# Side-chain replacements in a minibinder against 3-oxoadipate CoA-transferase subunit A

The target was subunit A of 3-oxoadipate CoA-transferase from Acinetobacter baylyi.

Target sequence: MIDKSAATLTEALSQIHDGATILIGGFGTAGQPAELIDGLIELGRKNLTIVSNNAGNGDYGLAKLLKTGAVKKIICSFPRQADSYVFDELYRAGKIELEIVPQGNLACRIQAAGMGLGPIYTPTGFGTLLAEGKPTLNFDGKDYVLENPIKADFALIKAYKGDRWGNLVYRKSARNFGPIMAMAANVTIAQVSEVVALGELDPENVVTPGIFVQHVVPVQSTPASAAP

Starting binder sequence: MKRSKTQKGLSFDEALEAQLEAQLSDLEYKDILKKMLANGVSEEEVEEIFDEMEKQYKALEKELENR

The two are predicted to dock like this:
């Protein structure tokens, strides 16, 4: 019997090795897999390359992961934002490498990897520092920059519900990069609010088919107020 | 020459400027970004992404003005 929800959070993350390239879903705080990130921190891995939309805020989520010193390199669109002081300190100290990728190119490069494509031409970034050292092409009177796919060892994503076959549905704004990241990693680990019985997910609403997902981890919001 | 530099080895201030260039380029090509994300993202989610992008580039511009 196939049951991709059988592993605990720690067991699901256990394959993650030092030096791994990991896609982490989310846009701002929306769709960020906070519980999987906490589990990754507990593993104590090092020399990680993280691919995410941002580099974290405050001292939680991505910022908490960075603060441990586990991350060698981050590939993202918005390293600097409100309250990004953890990233700022690491970068000033030379303790983290940064690759800035416009959001359109981040999405494109991840999708290319998920489709098994090689390098692709995209117009975003042409004529800027972001295009330096990259081949360019004029096609139909428009200028493009060659961008490499971003293939990863693991993806950590947040979905709304899943089933034991790994099918996922998302809730609106929490979807963001999750679906394309699920396709672009060798091992995709999804946290969900609920694992439902087979047949309860409407097939027309499944955005991420189970073939792309290796682990579905149910997580609960456990606020202190849930205990009297 | 300052423009021959790749992203590797950027100072903190140079990285801020590179981020601003990336955000401005995303805004220039926002219709393309909307199309790239539409298959996995609702129209409402796309609009929220662009609203956040505009907030962040304005915040970054203000930060650069203060140095």
């Amino acid at each position: 019997m196939i049951d991709k929800s059988a592993a605990t959070l720690t067991e699901a993350l256990s394959q993650i090795h030092d030096g791994a390239t990991i896609l982490i879903g989310g846009f701002g705080t929306a769709g960020q897999p906070a519980e999987l990130i906490d589990g990754l921190i507990e593993l104590g891995r090092k020399n990680l390359t993280i691919v995410s939309n941002n580099a974290g805020n405050g001292d939680y989520g991505l910022a908490k992961l960075l603060k441990t010193g586990a991350v060698k390199k981050i590939i993202c669109s918005f390293p600097r934002q409100a309250d990004s002081y953890v990233f700022d300190e690491l970068y000033r100290a030379g303790k983290i490498e940064l690759e800035i990728v416009p959001q359109g190119n981040l999405a494109c490069r991840i999708q290319a990897a998920g489709m098994g494509l090689g390098p692709i031409y995209t117009p975003t970034g042409f004529g800027t520092l972001l295009a330096e050292g990259k081949p360019t092409l004029n096609f139909d009177g428009k200028d493009y920059v060659l961008e490499n796919p971003i293939k990863a060892d693991f993806a950590l994503i947040k979905a709304y519900k899943g089933d034991r076959w790994g099918n996922l549905v998302y809730r609106k704004s929490a979807r963001n990069f999750g679906p394309i990241m699920a396709m672009a990693a060798n091992v995709t680990i999804a946290q969900v609010s609920e694992v439902v019985a087979l047949g309860e997910l409407d097939p027309e609403n499944v955005v991420t088919p189970g073939i792309f997902v290796q682990h579905v981890v149910p997580v609960q919001s456990t606020p202190a107020s849930a205990a009297p | 020459m300052k423009r021959s530099k790749t992203q590797k080895g950027l100072s903190f201030d140079e990285a801020l400027e590179a981020q601003l260039e990336a955000q401005l380029s995303d805004l220039e090509y926002k219709d393309i970004l909307k199309k790239m994300l539409a298959n996995g993202v609702s129209e409402e989610e796309v609009e929220e992404i662009f609203d956040e992008m505009e907030k962040q580039y304005k915040a970054l511009e203000k930060e650069l003005e203060n140095r």

All structures and binding outcomes here were predicted by computation, and none was measured.

## 1. Candidate M53Q

The replacement M53Q, in binder helix 3, left predicted affinity about where it started. Methionine had rested against target F78 and Q103. Glutamine kept the F78 contact, reached target F27 and used its amide to hydrogen-bond with Q103. The new bond may only have repaid the cost of taking a polar group out of water. The starting sequence remained the working design.

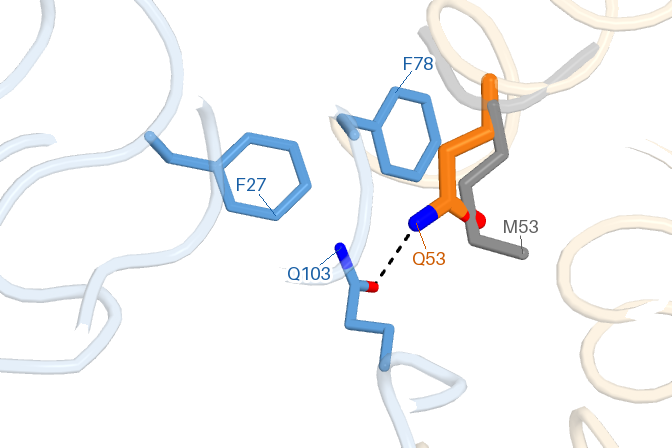
M53Q beside target F27, F78 and Q103, with the old side chain in gray, the new one in orange and target residues in blue. Here and below, any dashes link polar atoms that lie close in one sampled model; a bond that most other predictions lack is treated as absent in the text.

## 2. Candidate Y29N, I32F, V46A, M53Q

With Y29N, I32F, V46A and M53Q together, predicted binding was far stronger. In binder helix 2, I32 had touched only target P123, whereas the larger phenylalanine ring spread across target G104, C108, T122 and P123. In helix 1, Y29N kept target P123 but gave up T124. Binder Q53 again bonded to target Q103, and position 46 had no steady target contact before or after.

Fuller packing by the ring is a plausible explanation, especially as M53Q alone had done little, but I32F was never tested separately. All four replacements entered the working design.

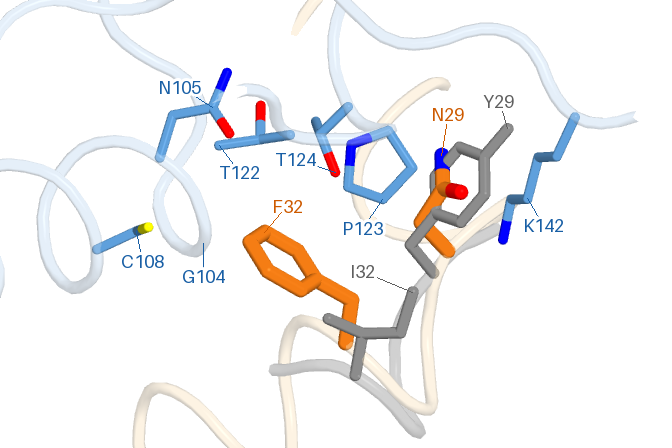
I32F and Y29N, with target G104, C108, T122, P123 and T124.

## 3. Candidate L16W

Predicted affinity decreased with L16W in binder helix 1. Both leucine and tryptophan lay against target R80, so the extra bulk found no new partner. Elsewhere, binder Q53 lost its hydrogen bond to target Q103, suggesting that accommodating the ring disturbed the fit. Leucine was retained.

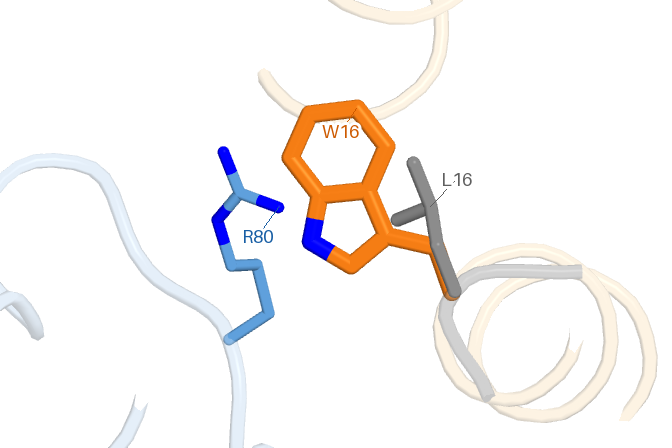
L16W next to target R80.

## 4. Candidate D31T

D31T, in binder helix 2, made predicted binding stronger. Aspartate had made no lasting contact with the target, while threonine sat against target G104 and hydrogen-bonded to T124. A small, neutral side chain offering both a methyl and a hydroxyl probably suited this spot better than a carboxylate, which is costly to strip of water. Binder K35 also gained a hydrogen bond to target Q111. The working design took up D31T.

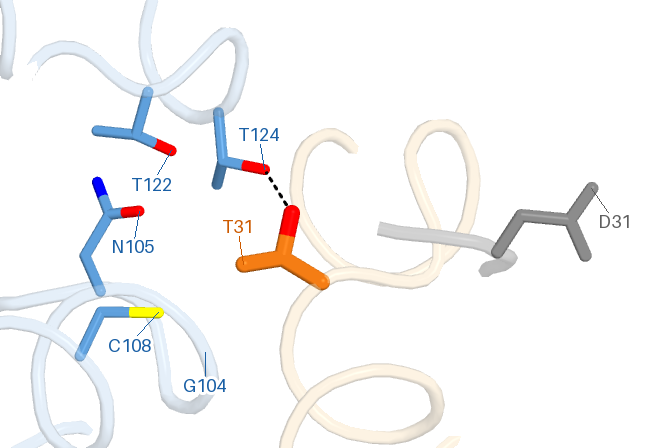
D31T near target G104 and T124, with the old binder laid onto the new pose.

## 5. Candidate T31M, Q56E

Pairing T31M with Q56E caused a large decrease in predicted affinity. Binder M31 reached target G104, C108, T122 and P123, but threonine's hydrogen bond to target T124 was gone. In helix 3, position 56 stayed against target F78 while acquiring a negative charge. Farther away, binder F12 lost contact with target R80 and Y91.

The lost bond, crowding by methionine or a carboxylate beside an aromatic ring could each have contributed. Wider contact at one position did not make a better interface, and neither replacement was kept.

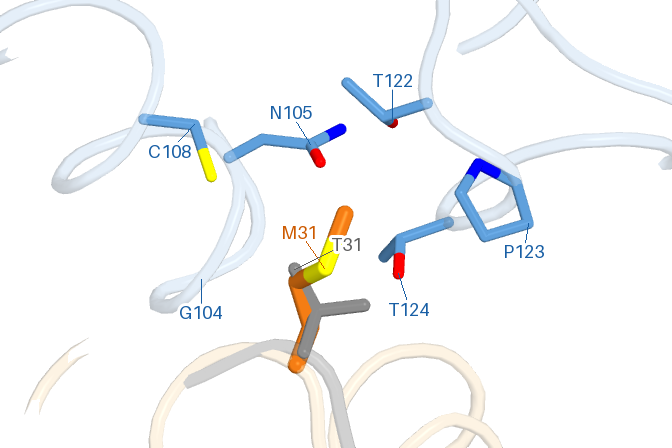
T31M among target G104, C108, T122, P123 and T124.

## 6. Candidate A18I, E21V, S25L, G40W

Predicted binding was far weaker with A18I, E21V, S25L and G40W. The new side chains all found something to touch: binder I18 met target I100, L129 and L130, and binder W40, in a loop, covered a patch including target F177 and I180. However, the helix 1 replacements E21V and S25L removed hydrogen bonds to the backbone of target L129 and G125, respectively. The backbone bond from binder G40 to target R175 also disappeared, and the pose shifted.

Hydrophobic bulk was apparently a poor substitute for directional bonds, although no single replacement could be blamed. The working design stayed as it was.

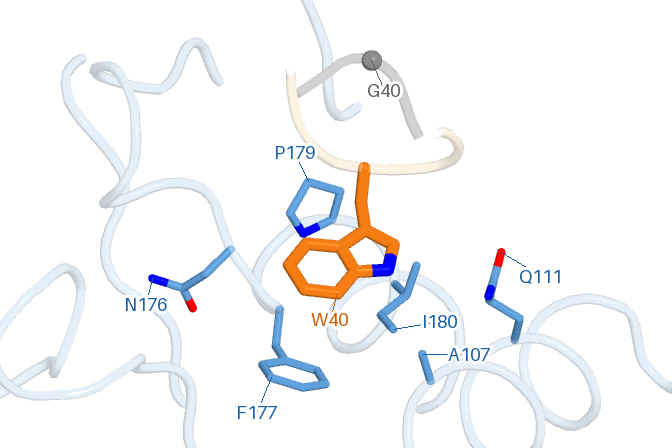
G40W near target A107, N176, F177, P179 and I180, with the old binder laid onto the new pose.

## 7. Candidate E28K, V41M

E28K and V41M brought a slight increase in predicted affinity. Binder V41, in the loop after helix 2, had only grazed target R175, and the longer, flexible methionine settled against both S173 and R175. Binder position 28 had no steady target contact with either charge. The added packing may explain the small gain, though an effect of the charge reversal could not be excluded. Both replacements were carried forward.

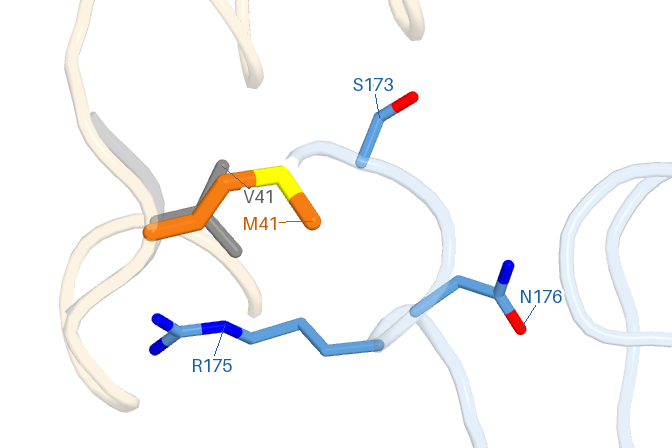
V41M with target S173, R175 and N176.

## 8. Candidate K8Y, E21N, T31H, G40W

The combination of K8Y, E21N, T31H and G40W gave weaker predicted binding. Binder Y8 gained a hydrogen bond to target E99, and binder W40 lay against target N176, F177 and I180. In exchange, binder positions 21, 31 and 40 lost their respective hydrogen bonds to target L129, T124 and R175, and the histidine found no steady partner. As in candidate 6, the lost bonds seem to have outweighed the new aromatic contacts. The set was dropped.

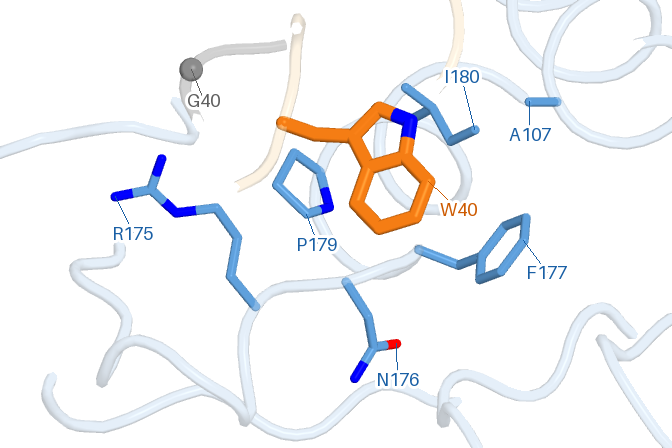
G40W beside target R175, N176, F177 and I180, with the old binder laid onto the new pose.

## 9. Candidate T31D

Restoring the original aspartate with T31D decreased predicted affinity. The contact with target G104 and the bond to T124 both vanished, and the neighboring binder residue F32 came away from target F27 and Q103. This mirrored candidate 4 and supported a preference for threonine over aspartate here. T31 stayed in the working design.

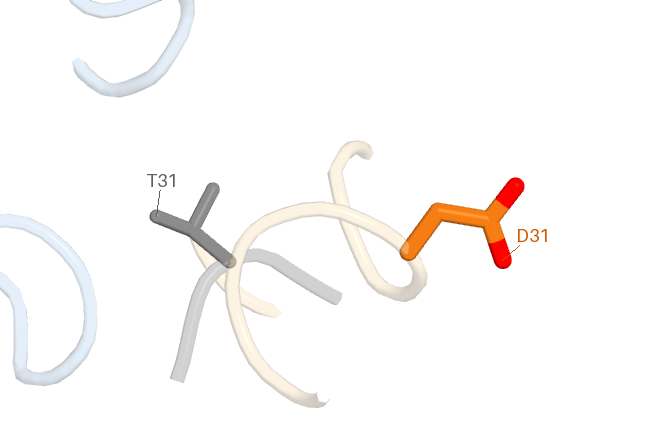
T31D with the old binder laid onto the new pose and no target residue near enough to draw.

## 10. Candidate Q7H, L60Q

Predicted binding became weaker with Q7H and L60Q. In the binder's N-terminal loop, Q7 had lain along target E99, I100 and L130 and hydrogen-bonded to the I100 backbone. Histidine touched only target L129 and L130, without that bond. In helix 3, L60Q traded a marginal contact with target R80 for packing against Q81. The stiffer histidine may have been unable to reproduce glutamine's geometry, but the replacements were not separated. Both were discarded.

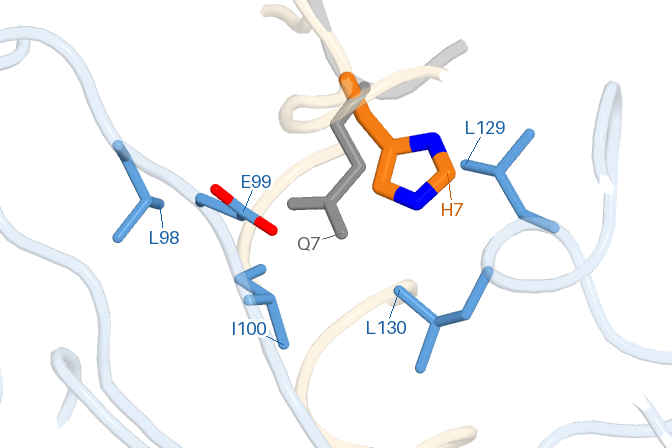
Q7H with target E99, I100, L129 and L130.

## 11. Candidate S4L

S4L, near the binder's N-terminus, made no appreciable difference to predicted affinity. Serine had brushed target L129, while leucine formed a backbone hydrogen bond to target E132. That bond made no direct use of the hydrophobic side chain, which perhaps explains the lack of benefit. The working design kept serine.

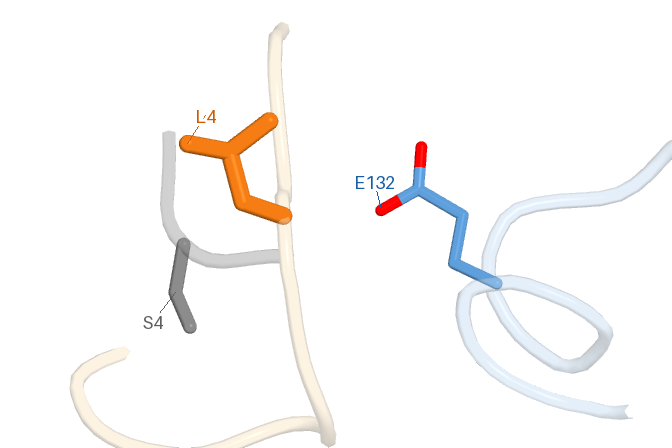
S4L near target E132, with the old binder laid onto the new pose.

## 12. Candidate Q19M

A decrease in predicted affinity followed Q19M in binder helix 1. Glutamine had fitted against target F78, P79 and R80 and hydrogen-bonded to the R80 backbone. Methionine kept P79 and R80 and reached target I100, but lost both F78 and the bond. Since the side chains are similar in size, the amide was probably what mattered. Q19 was retained.

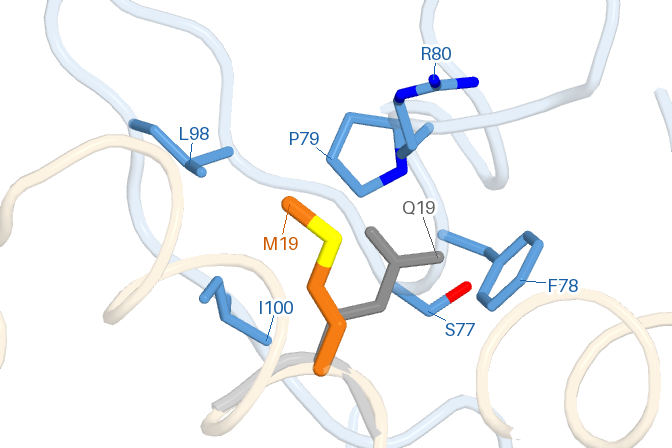
Q19M beside target F78, P79, R80 and I100.

## 13. Candidate E52L

Predicted binding was essentially unchanged by E52L in binder helix 3. Glutamate and leucine both leaned on target F27. Glutamate's methylene groups may already have supplied the nonpolar contact available there, leaving leucine little to add. The replacement was not adopted.

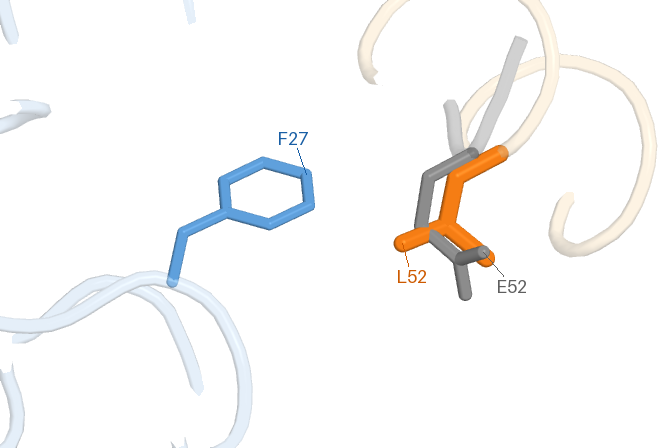
E52L next to target F27.

## 14. Candidate L10I, E52Y

Together, L10I and E52Y made predicted binding weaker. In the N-terminal loop, isoleucine preserved the backbone hydrogen bond to target Y91 but lost leucine's contact with target L129. Nearby, binder Q7 left target E99 and I100 and bonded to the backbone of target G94 instead. Binder Y52 kept target F27 and added P228.

Isoleucine branches closer to the backbone and may have rearranged the loop, although a cost from tyrosine remained possible. Neither entered the working design.

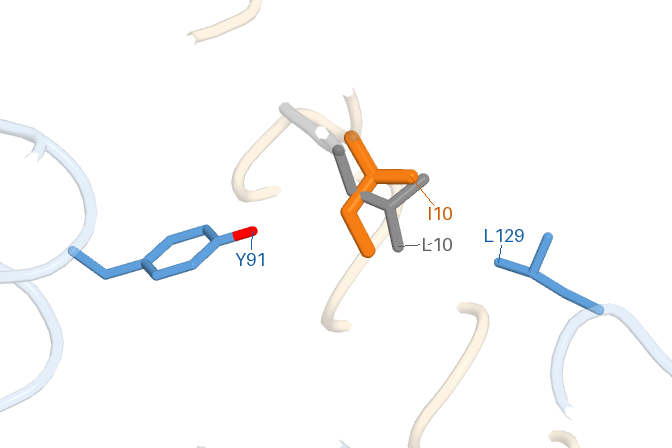
L10I with target Y91 and L129.

## 15. Candidate K35S

With K35S in binder helix 2, predicted affinity increased slightly. Lysine had rested on target C108 and Q111, whereas serine only skimmed A107 and Q111, so the local contacts did not explain the gain. The shorter side chain may have let its neighbors settle: binder N29 reached target T124, binder N39 gained a backbone hydrogen bond to target R175, and binder M41 met target N176. K35S was kept.

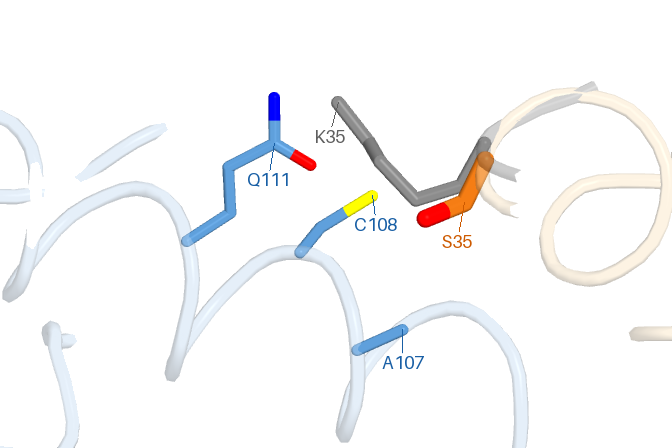
K35S near target A107, C108 and Q111.

## The resulting design

Candidate 15 was the best overall, carrying E28K, Y29N, D31T, I32F, K35S, V41M, V46A and M53Q. Its predicted binding was far stronger than that of the starting binder, and its interface was modelled with confidence.

Final binder sequence: MKRSKTQKGLSFDEALEAQLEAQLSDLKNKTFLKSMLANGMSEEEAEEIFDEQEKQYKALEKELENR

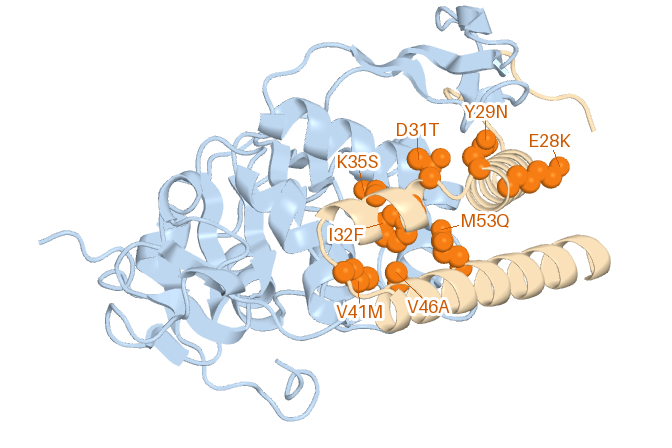
The whole final complex, with the target in pale blue, the binder in pale orange and side chains that differ from the start as orange spheres.

## What this target wants from a binder

The predictions favored well-placed polar side chains. The clearest cases were a small threonine at binder position 31, bonded to target T124, and glutamine at 19, bonded to the backbone of target R80. Combined replacements also suggested keeping binder Q7, E21 and S25 for their bonds to the target backbone, along with L10 and G40 in the binder's loops.

Nonpolar packing was favored at particular sites. In the final model, the aromatic binder residue F32 touched target F27, Q103, G104, A107 and F177, and the flexible binder residue M41 reached target S173 and N176, though neither was tested alone. Binder F12 against target Y91, binder Q53 bonded to target Q103, and a salt bridge from binder E63 to target R80 also held the modelled interface together. Serine was slightly preferred to lysine at binder position 35.

The predictions argued against tryptophan at binder position 16, methionine at 19 and aspartate at 31. They also disfavored every combination that traded existing hydrogen bonds for bulk, including both that contained G40W.